# Tuning a minibinder against a winged helix-turn-helix regulator

The surface this binder covers is a largely helical face of a bacterial winged helix-turn-helix transcriptional regulator, where hydrophobic side chains lie among loops and charged residues. The 79-residue minibinder lays its second and third helices across it. Every structure and outcome here comes from computation, with no binding measurements behind it.

Target sequence: MKKQNEIEKALGLDLCPIRTILAQISDKWTLLVIIILGDEELRFAHIAKKIPDISQRMLTQTLRKLERDGLVLRKVTPTVPPRVDYKITTLGKSLFEPLNSMSKWAQDNQAEILASRSKFDQEAEKLKNA

Starting binder: HEDEEDEEDEELEREYRRLRREVGERLSPKRREWFDALSGFFDVLREALAENGASPEEIREYLRFELDVLRIALRIFRQ

Here is the predicted structure of the unmutated complex.
Amino acid sequence: MKKQNEIEKALGLDLCPIRTILAQISDKWTLLVIIILGDEELRFAHIAKKIPDISQRMLTQTLRKLERDGLVLRKVTPTVPPRVDYKITTLGKSLFEPLNSMSKWAQDNQAEILASRSKFDQEAEKLKNA
Amino acid sequence: HEDEEDEEDEELEREYRRLRREVGERLSPKRREWFDALSGFFDVLREALAENGASPEEIREYLRFELDVLRIALRIFRQ
């Protein structure tokens, strides 16, 4: 933690919202919860059943972090007992386009990128053998 | 080729591609859209980290993280 914080400060990342979001989506349980939710609204127990290896404490923490960042909505329906459901918010869904756009850019430019890599690697190999 | 490449790296990449395909094939269209977007983003991120000085071992650790997620996802959605 201290070593990580020093690196973040050196890179100017310690207060960066982008780093906070990237750290969130680089968490194993967060990724699985996002995929499981998709466009659905699911109860806590349903999500927990889908991931048998997750503890209730860890699932609660994962959902709380997502809720704190506005990516997931915790919806309480006033039944008896109260029904609690989770879904990806409009803000959470808005992450889909930036993620997809970067991937599409890479796919659309794949031939040019691969050609550039091949030329670079051939030049490096020639220098190594020369 | 003097040194093909670490066989470990080639096996990790092959397993990644296989599991990604197997998981993706089992997902509903809605979940598949998220899965494809996240997977594509992490492909780009991993490449960017390698090009910006991350060590080979750091890249392997990241790929193992992705594999761990995929193995769990396959168990979830194989049913």

All mutations are in the binder. Each variant is built from, and compared with, the working design, meaning the best one so far.

## 1. What does A37G/F65Y/A73L do?

The binder's Ala37, in helix 2, rests on the target's Phe96 and Leu99. In helix 3, Phe65 covers target residues Ser26, Asp27, Lys28 and Leu31, while Ala73 grazes Leu32. The variant ranks lower and has no reliable modelled placement. Glycine may loosen the helix, but the three effects cannot be separated.

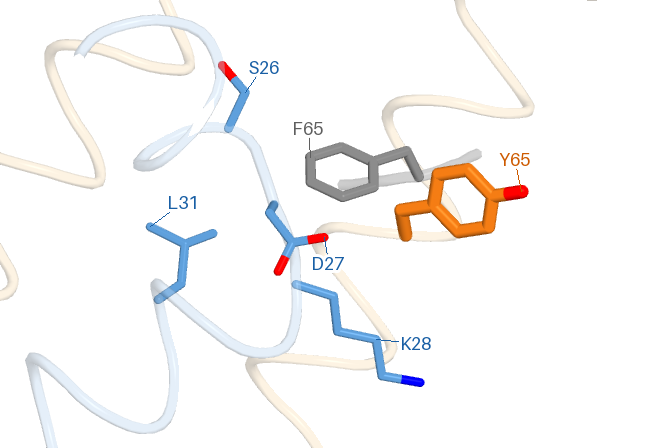
F65Y beside the target's Ser26, Asp27, Lys28 and Leu31, with the old side chain gray, the new one orange and target residues blue. Only one of the repeated predictions is pictured each time, with dashes for its possible hydrogen bonds; the discussion ignores those that don't recur across predictions.

## 2. How does L38H fare?

Leu38, in binder helix 2, lies against the target's Leu31 and Ile35. Histidine is predicted to bind worse, and the complex cannot be modelled with confidence. Its polar ring probably suits these greasy neighbours poorly.

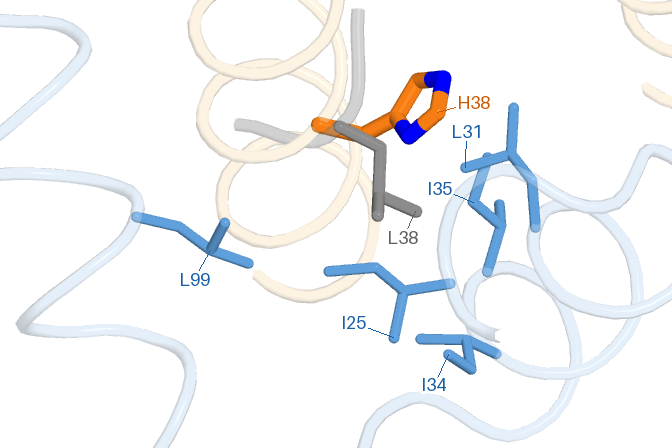
L38H among the target's Ile25, Leu31, Ile34, Ile35 and Leu99.

## 3. What comes of K30V/A73L?

Lys30 of binder helix 2 touches the target's loop residue Asp39, and Ala73 only just reaches the target's Leu32. This pair is predicted to be advantageous and becomes the working design.

Val30 meets both Gly38 and Asp39 on the target, while Leu73 settles against Leu32 and Ile35. The binder's Arg31 also gains a hydrogen bond to the Ile35 backbone and no longer sits near the target's like-charged Lys50. Fuller packing and less repulsion may both help, though neither mutation can be credited alone.

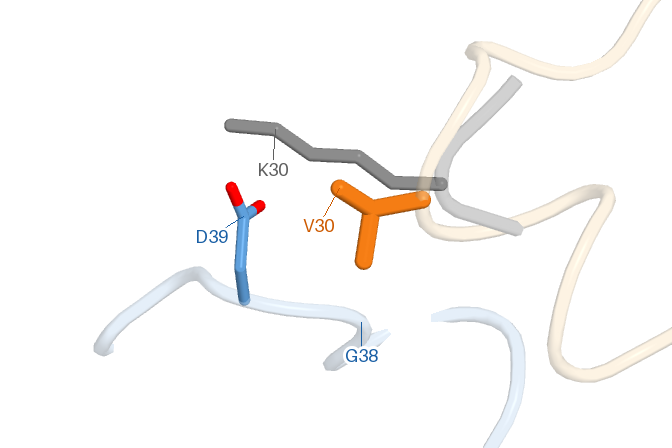
K30V next to the target's Gly38 and Asp39.

## 4. What happens with L38V?

The binder's Leu38 now touches the target's Leu31, Ile35 and Leu99. Valine ranks lower. It keeps only Leu31, suggesting that a hydrophobic side chain here also needs enough reach.

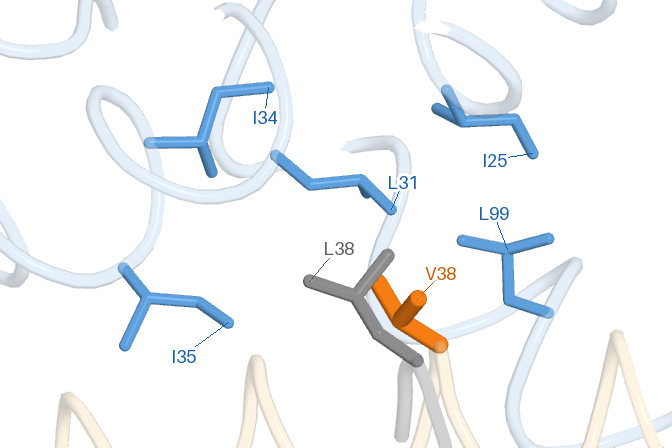
L38V with the target's Ile25, Leu31, Ile34, Ile35 and Leu99.

## 5. Where does E33R/L38V/I76F lead?

Alongside Leu38 in its hydrophobic patch, this changes Glu33 of helix 2, which leans on the target's Phe96, and Ile76 of helix 3, which leans on the target's Lys50. The combination is predicted to be very damaging, with no dependable binding pose. L38V alone costs less, so the charge reversal, the bulky ring or both probably add to the loss.

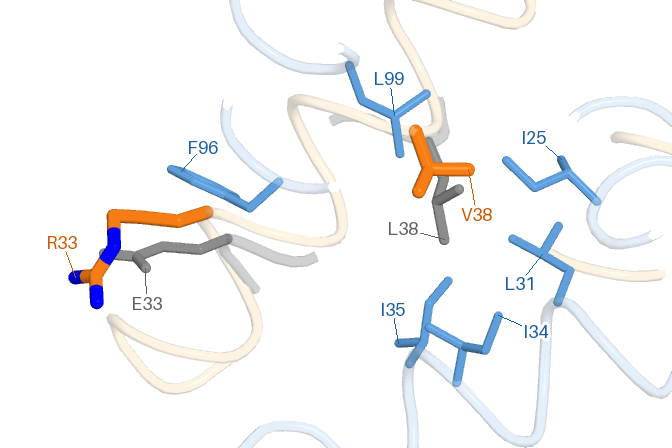
L38V and E33R near the target's Leu31, Ile35, Phe96 and Leu99.

## 6. What about L38S?

Serine replaces the binder leucine that spans the target's Leu31, Ile35 and Leu99. The mutation is expected to reduce affinity. Ser38 merely brushes Leu31, and the binder's Phe65 loses that same partner. A small polar residue seems to leave the patch underfilled.

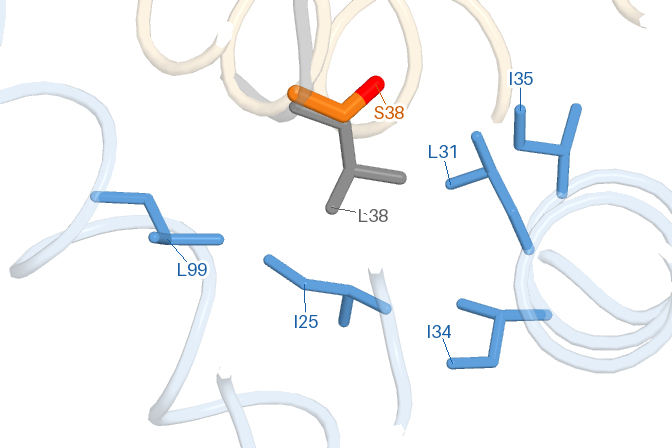
L38S facing the target's Ile25, Leu31, Ile34, Ile35 and Leu99.

## 7. How does F41E/F42M/V69A compare?

In binder helix 2, Phe41 contacts the target's Leu22, Ile25, Leu99 and Met102 and makes a backbone hydrogen bond to Ser103. Phe42 touches the target's Ser26 and Leu31, and Val69 in helix 3 touches Lys28 and Leu31.

The variant ranks far lower, and its placement is uncertain. Putting glutamate's charge into a hydrophobic pocket is a plausible cause, although the other mutations may contribute.

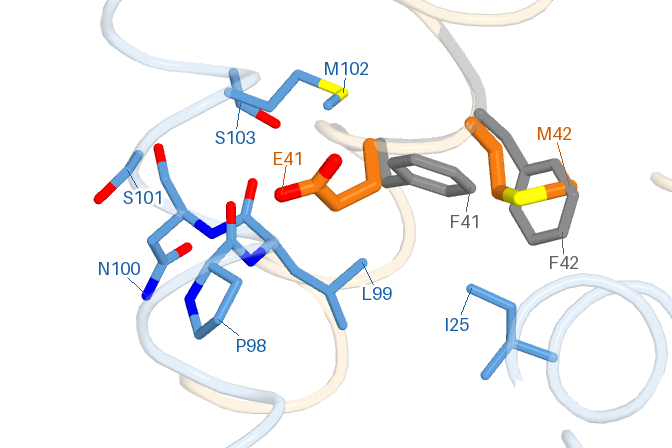
F41E and F42M laid onto the earlier design's pose, near the target's Ile25, Leu99, Met102 and Ser103.

## 8. What does F41V/V69Y change?

The binder's Phe41 fills the pocket around the target's Leu22 and Ile25, while Val69 sits by the target's Lys28 and Leu31. The pair is predicted to bind worse.

Val41 retains Ile25, Leu99 and Met102 but loses Leu22 and the Ser103 hydrogen bond. Tyr69 trades its old partners for the target's Ile35. Valine may be too short, tyrosine too large, or both.

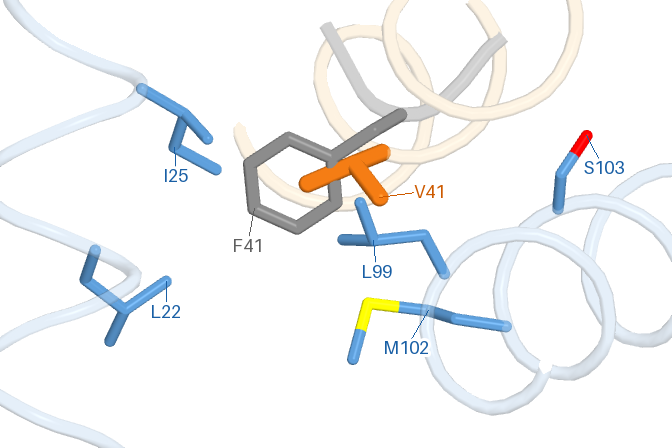
F41V among the target's Leu22, Ile25, Leu99, Met102 and Ser103.

## 9. What is the effect of L38D?

Aspartate takes the place of the binder's Leu38, between the target's Leu31, Ile35 and Leu99. It is expected to reduce affinity sharply, and no trustworthy pose emerges. Burying a carboxylate means stripping away its water, which likely explains a steeper loss than with histidine, valine or serine.

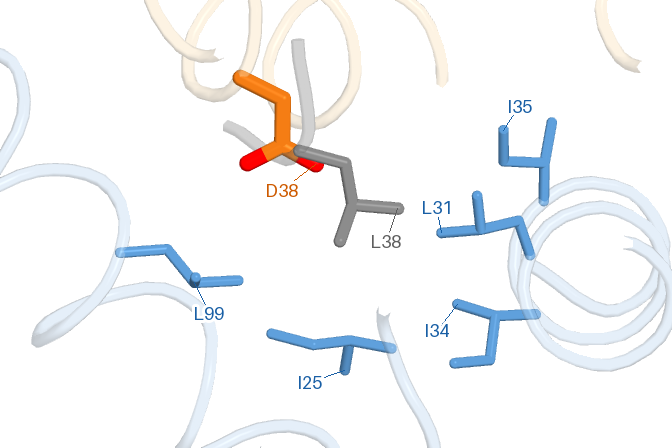
L38D laid onto the earlier design's pose, with the target's Ile25, Leu31, Ile34, Ile35 and Leu99.

## 10. How does F65Y/D68Q play out?

In binder helix 3, Phe65 covers the target's Ser26 to Lys28 and Leu31, and Asp68 forms a salt bridge with Lys28. This variant ranks lower.

Tyr65 touches Lys28 and hydrogen-bonds to its backbone, but gives up the other contacts. Gln68 offers the lysine only a neutral hydrogen bond. The missing charge pair may be the cost, though it is not tested separately.

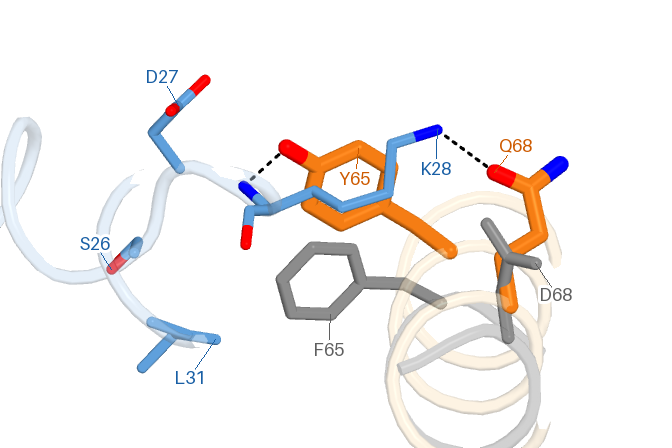
F65Y and D68Q around the target's Ser26, Asp27, Lys28 and Leu31.

## 11. What does F42L do?

The binder's Phe42 rests on the target's Ser26 and Leu31. Leucine is predicted to bind better and joins the working design. It keeps both partners, while a few neighbouring contacts disappear. The smaller side chain may fit more comfortably, but the contacts do not explain the gain.

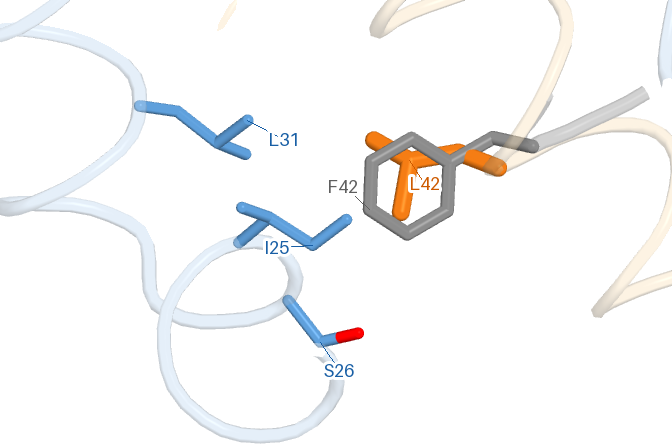
F42L beside the target's Ile25, Ser26 and Leu31.

## 12. What follows from I76L?

Ile76, late in binder helix 3, now touches the target's Ile36, Lys50 and Pro52. Swapping it for its isomer is predicted to be severely damaging, leaving no credible pose. With no contacts to inspect, one can only suspect that isoleucine's branching matters.

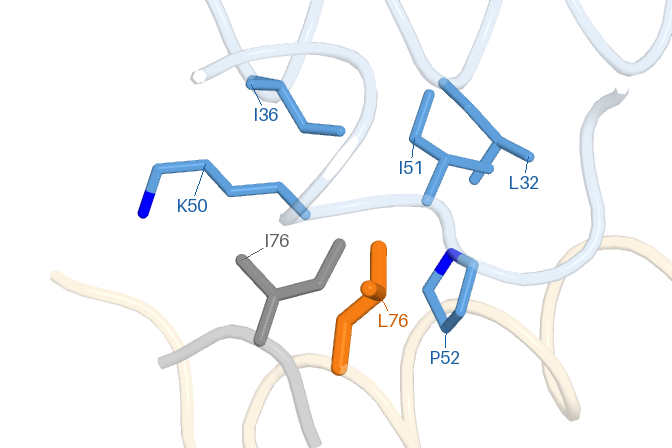
I76L near the target's Leu32, Ile36, Lys50, Ile51 and Pro52.

## 13. How does W34Q fare?

Trp34, in binder helix 2, spreads across the target's Ile34, Ile88, Gly92, Lys93 and Phe96. Glutamine is expected to enhance affinity and is carried forward.

Gln34 keeps Phe96, touches the target's Gly38 and hydrogen-bonds to its backbone. The binder's Leu38 gains Phe96, and Phe77 gains the target's Ile35. A slimmer residue that pairs with the loop backbone may let the surrounding side chains seat better.

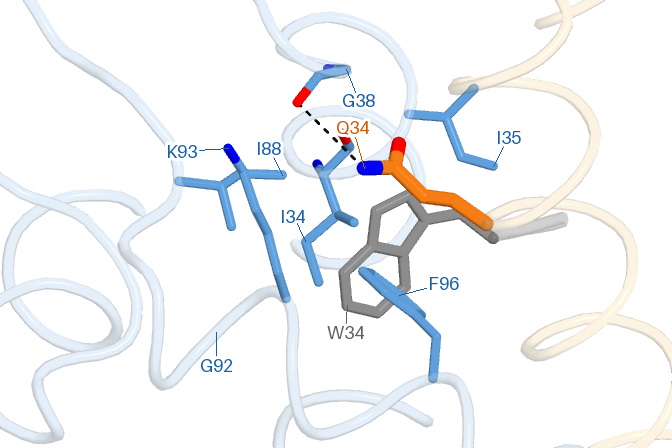
W34Q with the target's Ile34, Gly38, Ile88, Lys93 and Phe96.

## 14. What comes of D36Q/F41L/L45Q?

All three sit in binder helix 2. Asp36 has no lasting target contact, Phe41 occupies the pocket at the target's Leu22 and Ile25, and Leu45 skims the target's Ser26. The variant ranks higher and becomes the working design.

Gln36 lightly touches the target's Asn100, and Gln45 hydrogen-bonds to Ser26. Leu41 holds Leu22 and Ile25 but releases Leu99, Met102 and Ser103. The binder's Glu33 gains a backbone hydrogen bond to Asn100. New polar pairings may outweigh the lost packing, but the credit belongs to the set.

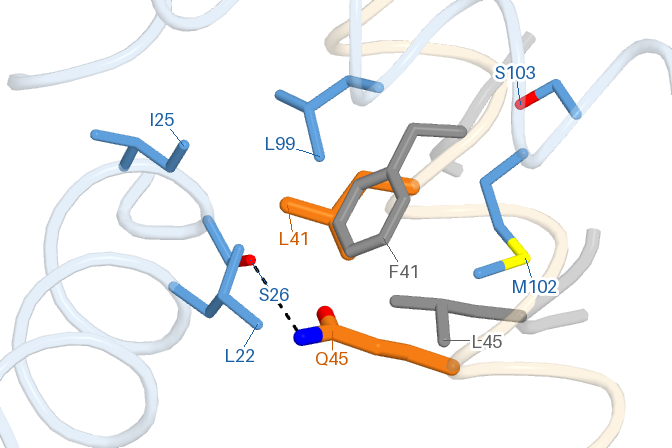
F41L and L45Q near the target's Leu22, Ile25, Ser26 and Leu99.

## 15. Where does L42Y/I72A/I76L lead?

The binder's Leu42 contacts the target's Ser26 and Leu31. In helix 3, Ile72 meets the target's Leu32, and Ile76 meets Ile36 and Lys50. Together the mutations are predicted to bind much worse.

All three positions keep their partners, and Tyr42 even adds a hydrogen bond to the Ser26 backbone. However, the binder's Leu38 loses the target's Ile35, and the Asp68 salt bridge breaks. I76L is a likely contributor, given its result alone.

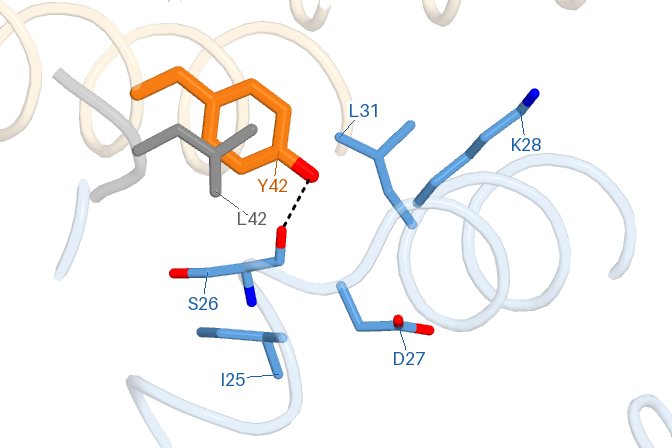
L42Y beside the target's Ile25, Ser26, Asp27, Lys28 and Leu31.

## 16. What happens with V44M/F65Y/V69I?

Val44 in binder helix 2 currently makes no steady target contact. Phe65 leans on the target's Lys28, while Val69 only brushes Lys28, Leu31 and Leu32. The trio is predicted to be advantageous and is kept.

Met44 grazes the target's Ser103, Ile69 sits firmly against Lys28, and Tyr65 hydrogen-bonds to the backbones of Ser26 and Lys28. F65Y also appeared in two lower-ranking variants, so context seems to matter: here it accompanies Asp68 and Ala37, each replaced in one of those.

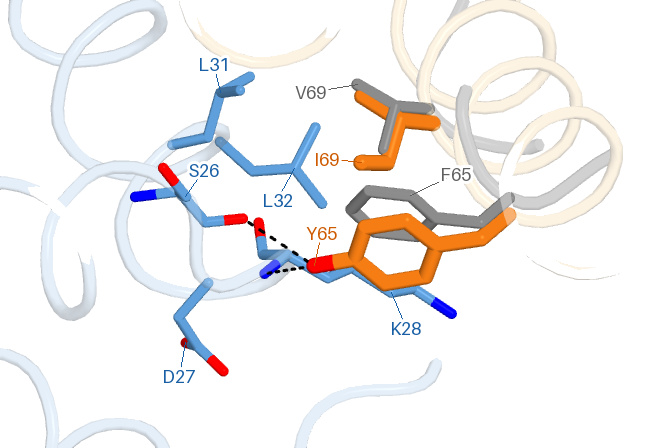
F65Y and V69I with the target's Ser26, Asp27, Lys28, Leu31 and Leu32.

## 17. What about Q79N?

Gln79, at the binder's C-terminus, has no persistent contact with the target. Asparagine is predicted to be tolerated, ranking about the same. It makes no steady contact either, and the working design keeps Gln79.

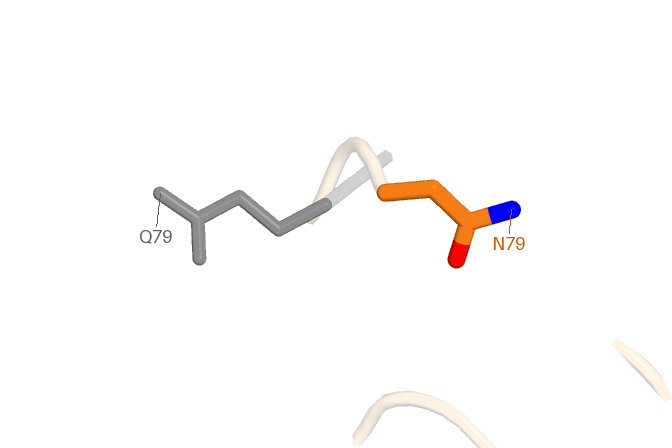
Q79N, with no target residue close enough to be drawn.

## What does this target want?

The best design is variant 16, carrying K30V/W34Q/D36Q/F41L/F42L/V44M/L45Q/F65Y/V69I/A73L. It ranks far higher than the start, with a confidently predicted interface.

Final binder: HEDEEDEEDEELEREYRRLRREVGERLSPVRREQFQALSGLLDMQREALAENGASPEEIREYLRYELDILRILLRIFRQ

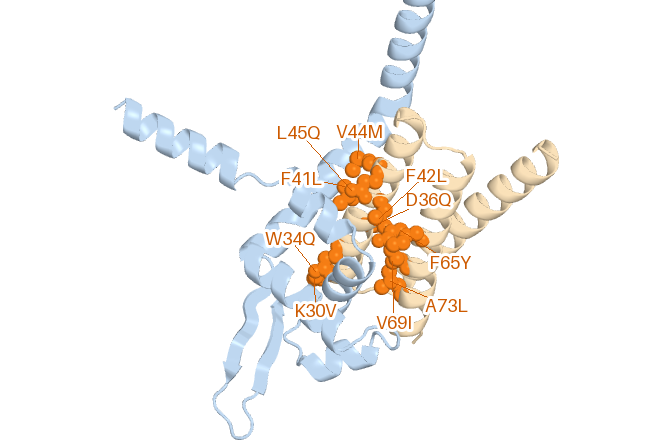
The final complex, with the target pale blue, the binder pale orange and side chains that differ from the start as orange spheres.

The predictions favor a core of medium-sized aliphatic side chains. The binder's Leu38, which beats every replacement tried, contacts the target's Ile25, Leu31, Ile34, Ile35 and Phe96. Binder leucines at 41 and 42 cover the target's Leu22, Ile25 and Leu31. From helix 3, Ile72, Leu73 and Ile76 cover the target's Leu32, Ile35 and Ile36.

Around that core, the predictions favor polar groups with a specific partner: binder Gln34 for the target's Gly38 backbone, Gln45 for Ser26, and Tyr65 for the Ser26 and Lys28 backbones. Salt bridges join binder Arg31, Glu51 and Asp68 to the target's Glu40, Arg117 and Lys28, respectively. Of these polar choices, only Gln34 is tested alone.

The predictions argue against short, polar or charged residues at binder position 38 and against leucine at 76. Less certainly, since other mutations came with them, they also discourage a charge at 41, tyrosine at 42 or 69, and neutralizing Asp68.